Researcher: Which surface does this nanobody cover on its target, a RelE/ParE family toxin from a Rhizobium type II toxin-antitoxin system?

The target sequence is: MIALEFDKRFRKAVIALDDESRRRAQKALKLFMENPRHPSLNFEVVLSSANYFTILVDRSRRILLEAIDVKIYRVFDIGSHDYIYRKYG

The starting nanobody is: QVQLVESGGGLVQAGGSLRLSCAASRRTDSIITMAWFRQAPGKEREFVAKILVVFGFITYGDSVKGRFTISRDKGKNTVYLQMDSLKPEDTAVYYCAASEYFYQSNTEEGFSYWGQGTQVTVSS

Computed backbone of the complex, before any changes:
Amino acid sequence: MIALEFDKRFRKAVIALDDESRRRAQKALKLFMENPRHPSLNFEVVLSSANYFTILVDRSRRILLEAIDVKIYRVFDIGSHDYIYRKYG
Amino acid sequence: QVQLVESGGGLVQAGGSLRLSCAASRRTDSIITMAWFRQAPGKEREFVAKILVVFGFITYGDSVKGRFTISRDKGKNTVYLQMDSLKPEDTAVYYCAASEYFYQSNTEEGFSYWGQGTQVTVSS
Repeated sequence: MIALEFDKRFRKAVIALDDESRRRAQKALKLFMENPRHPSLNFEVVLSSANYFTILVDRSRRILLEAIDVKIYRVFDIGSHDYIYRKYG
Repeated sequence: QVQLVESGGGLVQAGGSLRLSCAASRRTDSIITMAWFRQAPGKEREFVAKILVVFGFITYGDSVKGRFTISRDKGKNTVYLQMDSLKPEDTAVYYCAASEYFYQSNTEEGFSYWGQGTQVTVSS
């Protein structure tokens, strides 16, 4: 069973989202906890040495995750593909 | 390190309402989930409601859905449980719980911090 921890950076960013984008982020994280390999998430490595991964929220946005432990992920940030890979890649 | 203090319990007639409060003492930046559980005499602790403070995502137990409302004070680490249309079977000790994690399961194992509980008694 996957558990989530939320970084302050992500908590602040999610407040700035409109309601639909916030709902999409919630849905993606819920699906990730149920089935991280679900095709719609496109779960992929950003930087393996830091245990950084992304999942898709929608066509324009990804959530940055850090694997802290076997079943625990820290939700770090949300943004465009280019933003995430430039900042964390 | 986090202390949770419940208040607002008491005796109420069936059909009535009560509002419970739970205040967290400190280290509030790390708490992301707060919940209510209840335990009637001779029964196991039952999940009532939880709120994921990041999204305001709320989950209710089936037995209270539609009658109970969980909410939080945005600027404070205080959660509330508004209990309406109370029934004698709602009689229990109500516990506030908190976690630094969000789990999908609604079991007590998902919560690291617990209050001492507040008694709610619903009379016929």

Modeller: It covers a patch where helices meet strands near the toxin's N-terminus. Hydrophobic target residues such as F6, V14 and M33 lie among polar ones such as R11, Q26 and K30. Numbering is sequential along each chain, with no antibody scheme. All structures and binding effects here are computed, so they are plausible guesses rather than measurements.

Researcher: Does Y103F in CDR3 make the nanobody a weaker binder?

Modeller: No, predicted binding is about the same. Either ring rests against target A3, suggesting that the hydroxyl adds little. Elsewhere, binder I31 gains a backbone hydrogen bond to target R11, while binder V54 loses contact with that arginine. The starting design remains the baseline.

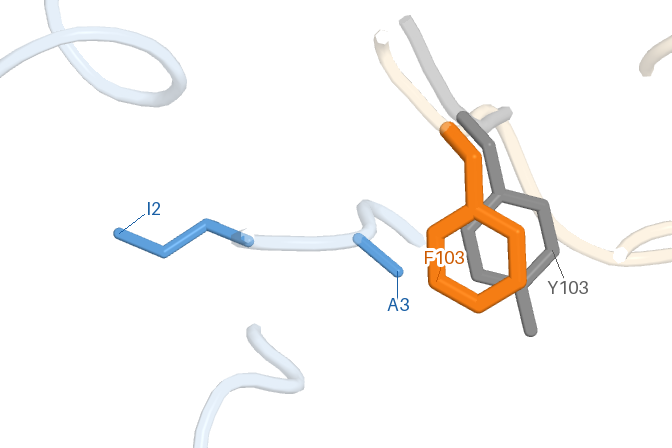
Y103F beside target I2 and A3, with the old side chain gray, the new one orange and target residues blue. Each close-up shows one of several predicted models, with close polar atoms joined by dashes; only those that persist from model to model count as bonds in the text.

Researcher: Explain what F102W in CDR3 does to binding.

Modeller: It enhances predicted binding. Both residues form a backbone-to-backbone hydrogen bond with target L4 and touch M33, but tryptophan also lies against target L4, F6 and K30. Its larger ring system probably fills the space between strand and helix better. This variant becomes the baseline.

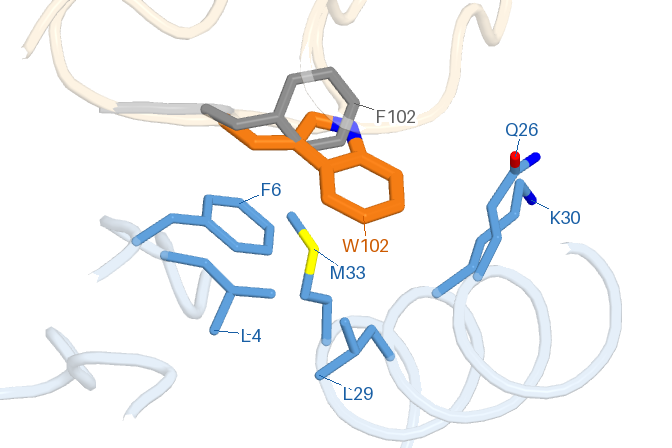
F102W among target L4, F6, K30 and M33.

Researcher: Is binding worse or better with F57S in CDR2?

Modeller: Better, in the prediction. Phenylalanine leans on target Q26 and K30, whereas serine hydrogen-bonds to Q26. A small hydroxyl side chain seems to suit this polar spot more than a hydrophobic ring does. F57S joins the baseline.

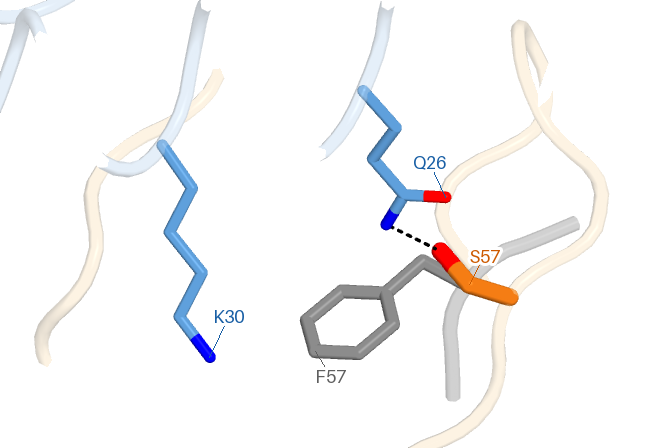
F57S beside target Q26 and K30.

Researcher: Does W102Y weaken binding?

Modeller: Yes, it is predicted to be weaker. Tyrosine keeps the backbone bond to target L4 and the contact with M33, but gives up tryptophan's packing against target L4, F6, Q26 and K30. Binder Y101 also loses its contact with target L4. A single ring apparently cannot span this site, so W102 stays.

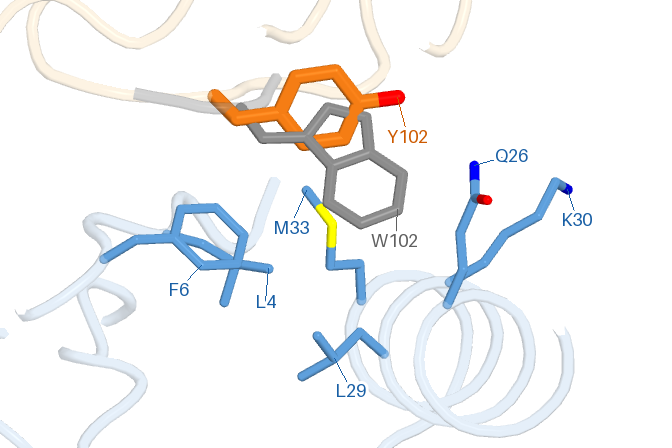
W102Y among target L4, F6, Q26, K30 and M33.

Researcher: What does S57T do to binding?

Modeller: It leaves predicted binding essentially unchanged. Threonine preserves the hydrogen bond to target Q26 and adds some packing there, with no evident benefit. The shared hydroxyl may be what counts. The baseline keeps serine.

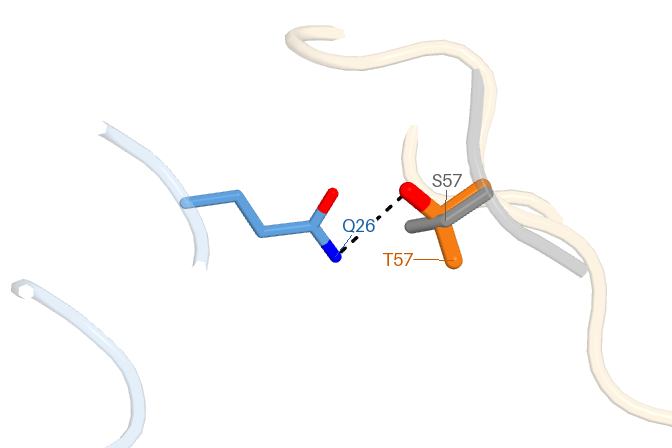
S57T next to target Q26.

Researcher: Is binding worse or better with F55Q in CDR2?

Modeller: Far worse, by the prediction. Binder F55 nestles among target F6, F10, V14, R22, A25, Q26 and L29, a largely hydrophobic pocket. The glutamine variant cannot be placed reliably, so its contacts are unknown, but a polar amide is probably a poor substitute for that ring. F55 is retained.

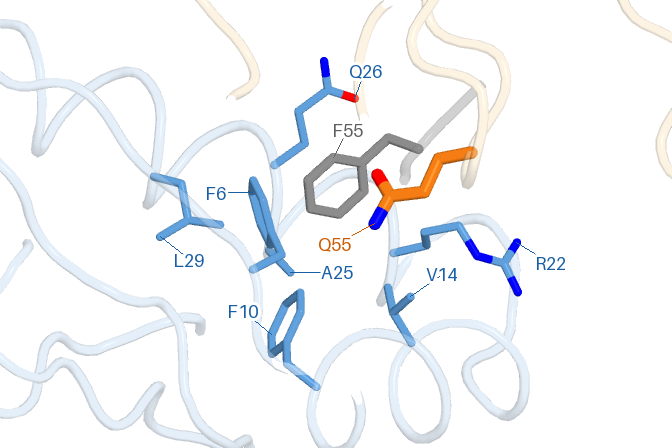
F55Q, with the variant laid onto the earlier design's pose, among target F6, F10, V14, R22, A25, Q26 and L29.

Researcher: Does S57G make it a weaker binder?

Modeller: Yes, weaker as modelled. Glycine only grazes target Q26, and the hydrogen bond is gone. Since threonine matches serine, the missing hydroxyl is a likely cause, though extra backbone flexibility could contribute. Serine stays.

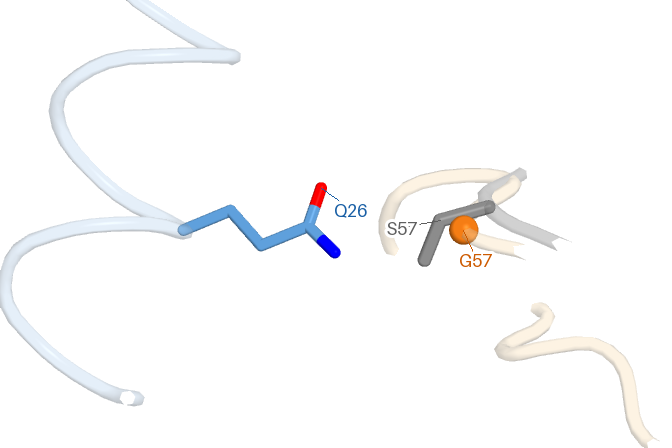
S57G next to target Q26.

Researcher: Explain what T28I in CDR1 does.

Modeller: It leaves computed binding about where it is. Neither side chain makes lasting contact with the target, which probably explains why a change from polar to hydrophobic matters so little. The replacement is not carried forward.

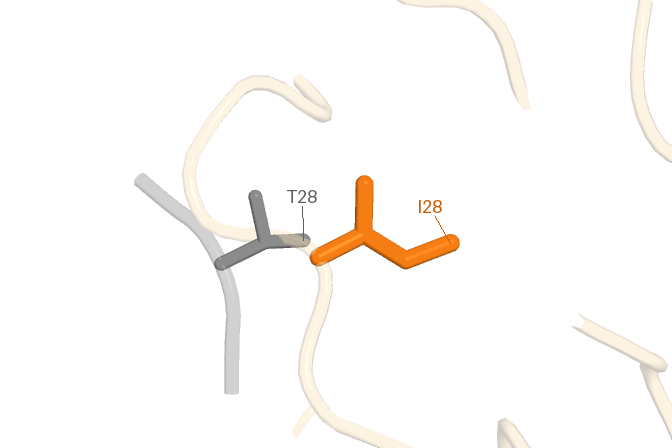
T28I, with no target residue near enough to draw.

Researcher: Is binding worse or better with I31L in CDR1 together with F55L?

Modeller: Worse, as predicted for the pair. At binder position 55, leucine still reaches target F6, V14, R22 and Q26, but loses F10, A25 and L29. Binder position 31 loses a faint contact with target R11. New packing by binder L52 against target F6, and by binder S57 against target Q26, does not make up the difference. An underfilled pocket is plausible, but neither replacement is isolated, and neither is kept.

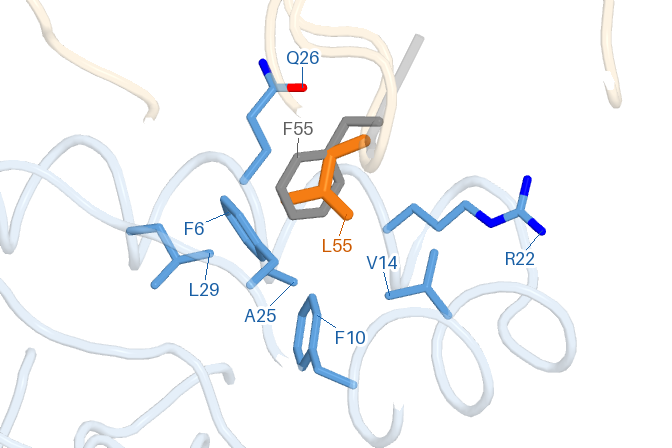
F55L among target F6, F10, V14, R22, A25, Q26 and L29.

Researcher: Does Y101W in CDR3 weaken binding?

Modeller: Yes, predicted binding is much weaker. Tyrosine lies against the target's strand residues L4, E5 and I72. Tryptophan keeps those and adds A3, so the contacts do not explain the loss. Touching more of the target does not guarantee a better fit, and Y101 remains.

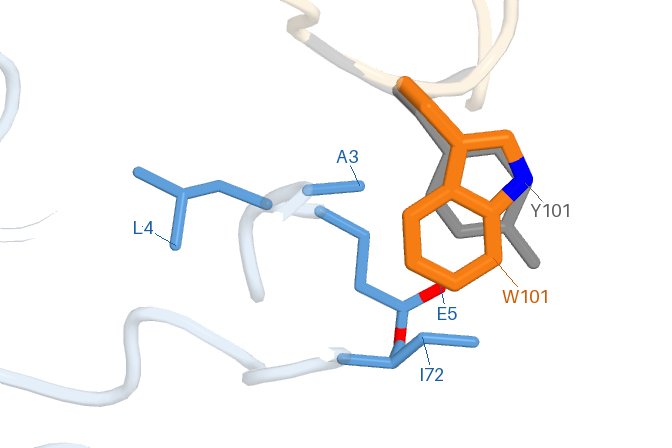
Y101W against target A3, L4, E5 and I72.

Researcher: What do S57A and Y101P do together?

Modeller: They severely impair modelled binding. Alanine loses the hydrogen bond to target Q26. Proline merely brushes target A3, L4 and E5 and no longer reaches I72. It may also distort the backbone beside binder W102. Either replacement could contribute, and the baseline takes neither.

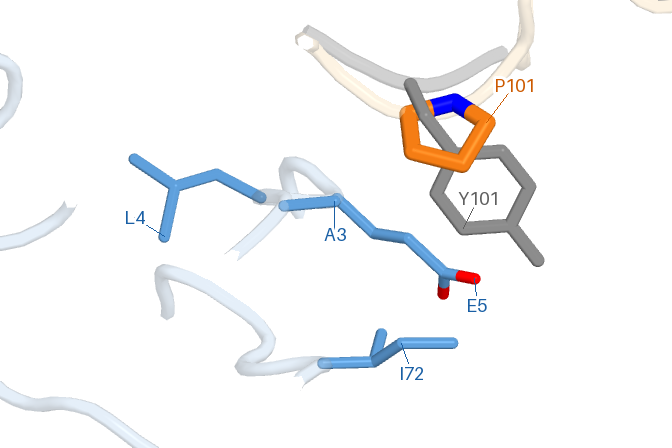
Y101P near target A3, L4, E5 and I72.

Researcher: Is binding worse or better with V54R in CDR2?

Modeller: It is predicted to be far worse. Valine sits against target F6, right beside binder F55. With arginine there is no trustworthy placement of the nanobody. I infer that a long, charged side chain fits this hydrophobic spot badly, particularly with the positive target R11 nearby. V54 stays.

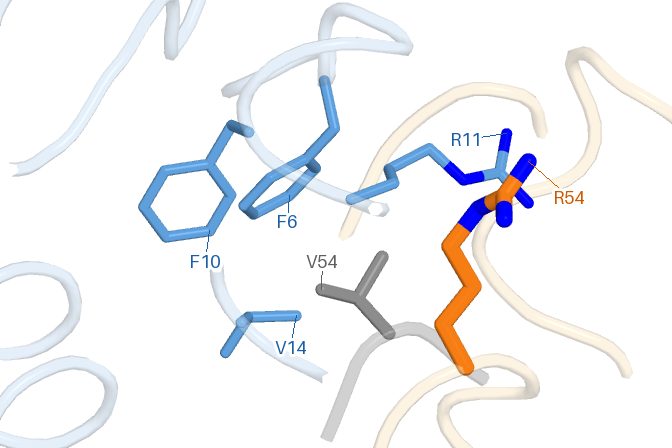
V54R, with the variant laid onto the earlier design's pose, near target F6, F10, R11 and V14.

Researcher: Do D29E and S30P in CDR1 make it a weaker binder?

Modeller: No, expected binding hardly changes. Binder D29 touches target K8 and has a backbone hydrogen bond to target R11, and glutamate keeps neither. Proline at binder position 30 skims target F6 and R11, where serine skims only R11. These peripheral contacts seem to contribute little. The baseline is unchanged.

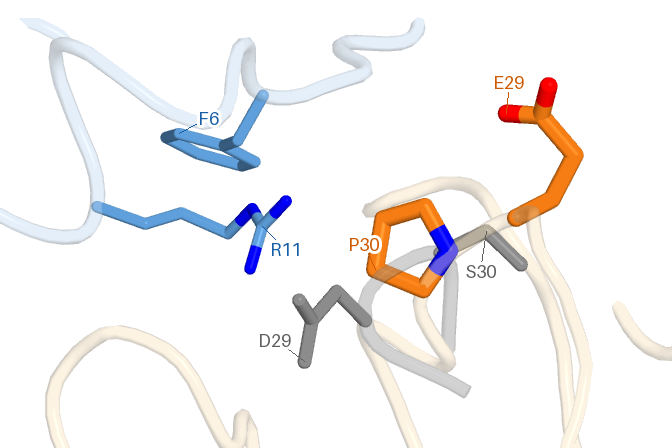
D29E and S30P near target F6 and R11, with the old binder laid onto the new pose.

Researcher: Explain what D29I does on its own.

Modeller: It leaves predicted binding much the same. Isoleucine also loses the contacts with target K8 and R11, while binder S30 gains a hydrogen bond to R11, perhaps compensating. The aspartate appears dispensable, but with no gain from replacing it, it stays.

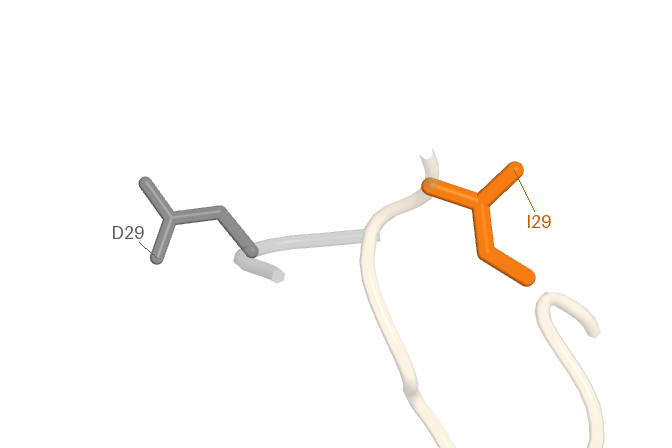
D29I, with the old binder laid onto the new pose and no target residue close enough to draw.

Researcher: Is binding worse or better with I32A in CDR1?

Modeller: Better, according to the prediction. Alanine still contacts target F6 despite its smaller size, and binder S30 gains a backbone hydrogen bond to target R11. Removing bulk may let the loop settle more comfortably against the target. I32A enters the baseline.

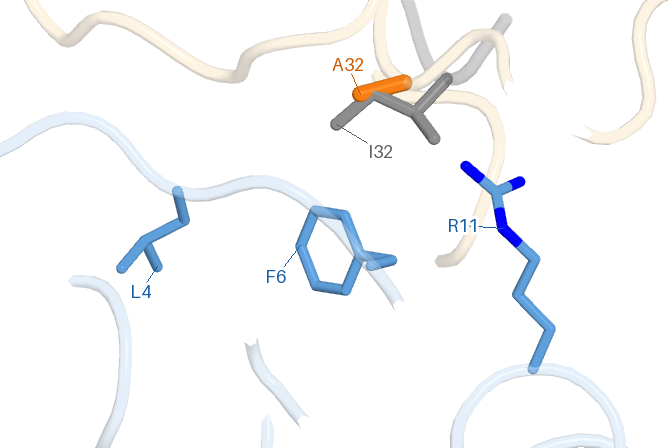
I32A near target L4, F6 and R11.

Researcher: Does W102I weaken binding?

Modeller: Yes, it is modelled as far weaker. Isoleucine retains the backbone bond to target L4 and contacts with F6 and M33, but loses the packing against L4 and K30. Binder V54 also loses target F10 and R11, although binder Y101 picks up target A3. As with phenylalanine and tyrosine, the backbone bond survives, which points to tryptophan's broad, flat side chain as its advantage. W102 is kept.

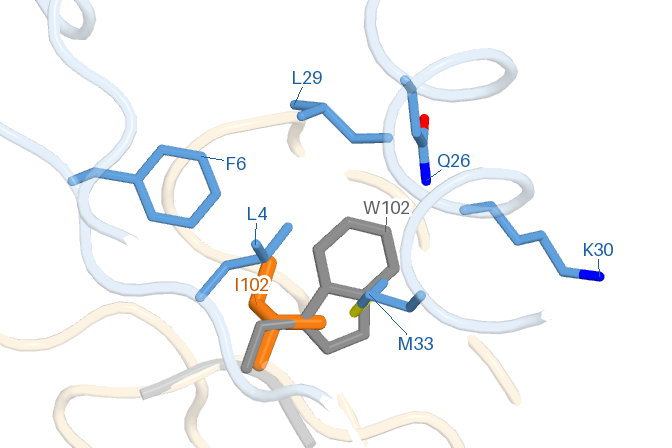
W102I among target L4, F6, K30 and M33.

Researcher: Explain what S30D in CDR1 and Q104L in CDR3 do together.

Modeller: They enhance predicted binding. Binder Q104 touches target M1 and M33 and hydrogen-bonds to E34, whereas leucine lies along target K30, M33 and E34. Binder D30 loses serine's backbone bond to target R11, leaving only a glancing contact. Leucine may suit the methionine and the nonpolar stretches of its charged neighbours, while aspartate may complement the arginine's charge. Neither can take the credit alone, and both are carried forward.

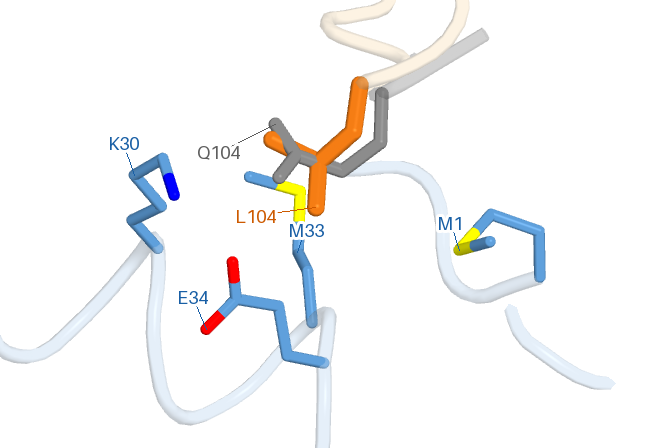
Q104L beside target M1, K30, M33 and E34.

Researcher: Which design comes out best overall?

Modeller: The one carrying S30D, I32A, F57S, F102W and Q104L. It is predicted to bind far better than the start, and its interface is modelled with confidence.

Its sequence is: QVQLVESGGGLVQAGGSLRLSCAASRRTDDIATMAWFRQAPGKEREFVAKILVVFGSITYGDSVKGRFTISRDKGKNTVYLQMDSLKPEDTAVYYCAASEYWYLSNTEEGFSYWGQGTQVTVSS

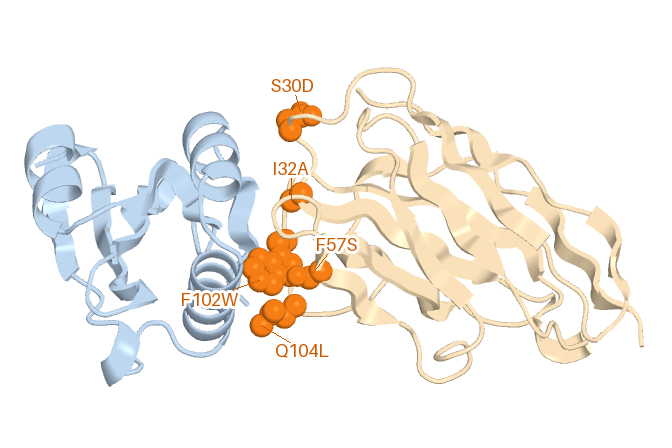
The whole final complex, with the target pale blue, the binder pale orange and side chains that differ from the start as orange spheres.

Researcher: What does this target want from a binder?

Modeller: The predictions favor a hydrophobic core around target F6. Binder F55 fills the pocket along the helices, with the compact, nonpolar V54 beside it. Binder W102 bridges strand and helix while its backbone pairs with target L4, and binder Y101 covers target E5 and I72.

Around that core, they favor a small hydroxyl side chain at binder position 57 to bond with target Q26, alanine over isoleucine at binder position 32, and binder L104 and D30 as a pair. Binder positions 28, 29 and 103 tolerate the replacements tried.

They argue against glutamine at binder position 55, arginine at 54, phenylalanine or glycine at 57, and smaller side chains at 102. Leucine at 55 and proline at 101 are also suspect, though each appears only in a pair. Bulk has to match the site: tryptophan is favored at 102 but strongly disfavored next door at 101.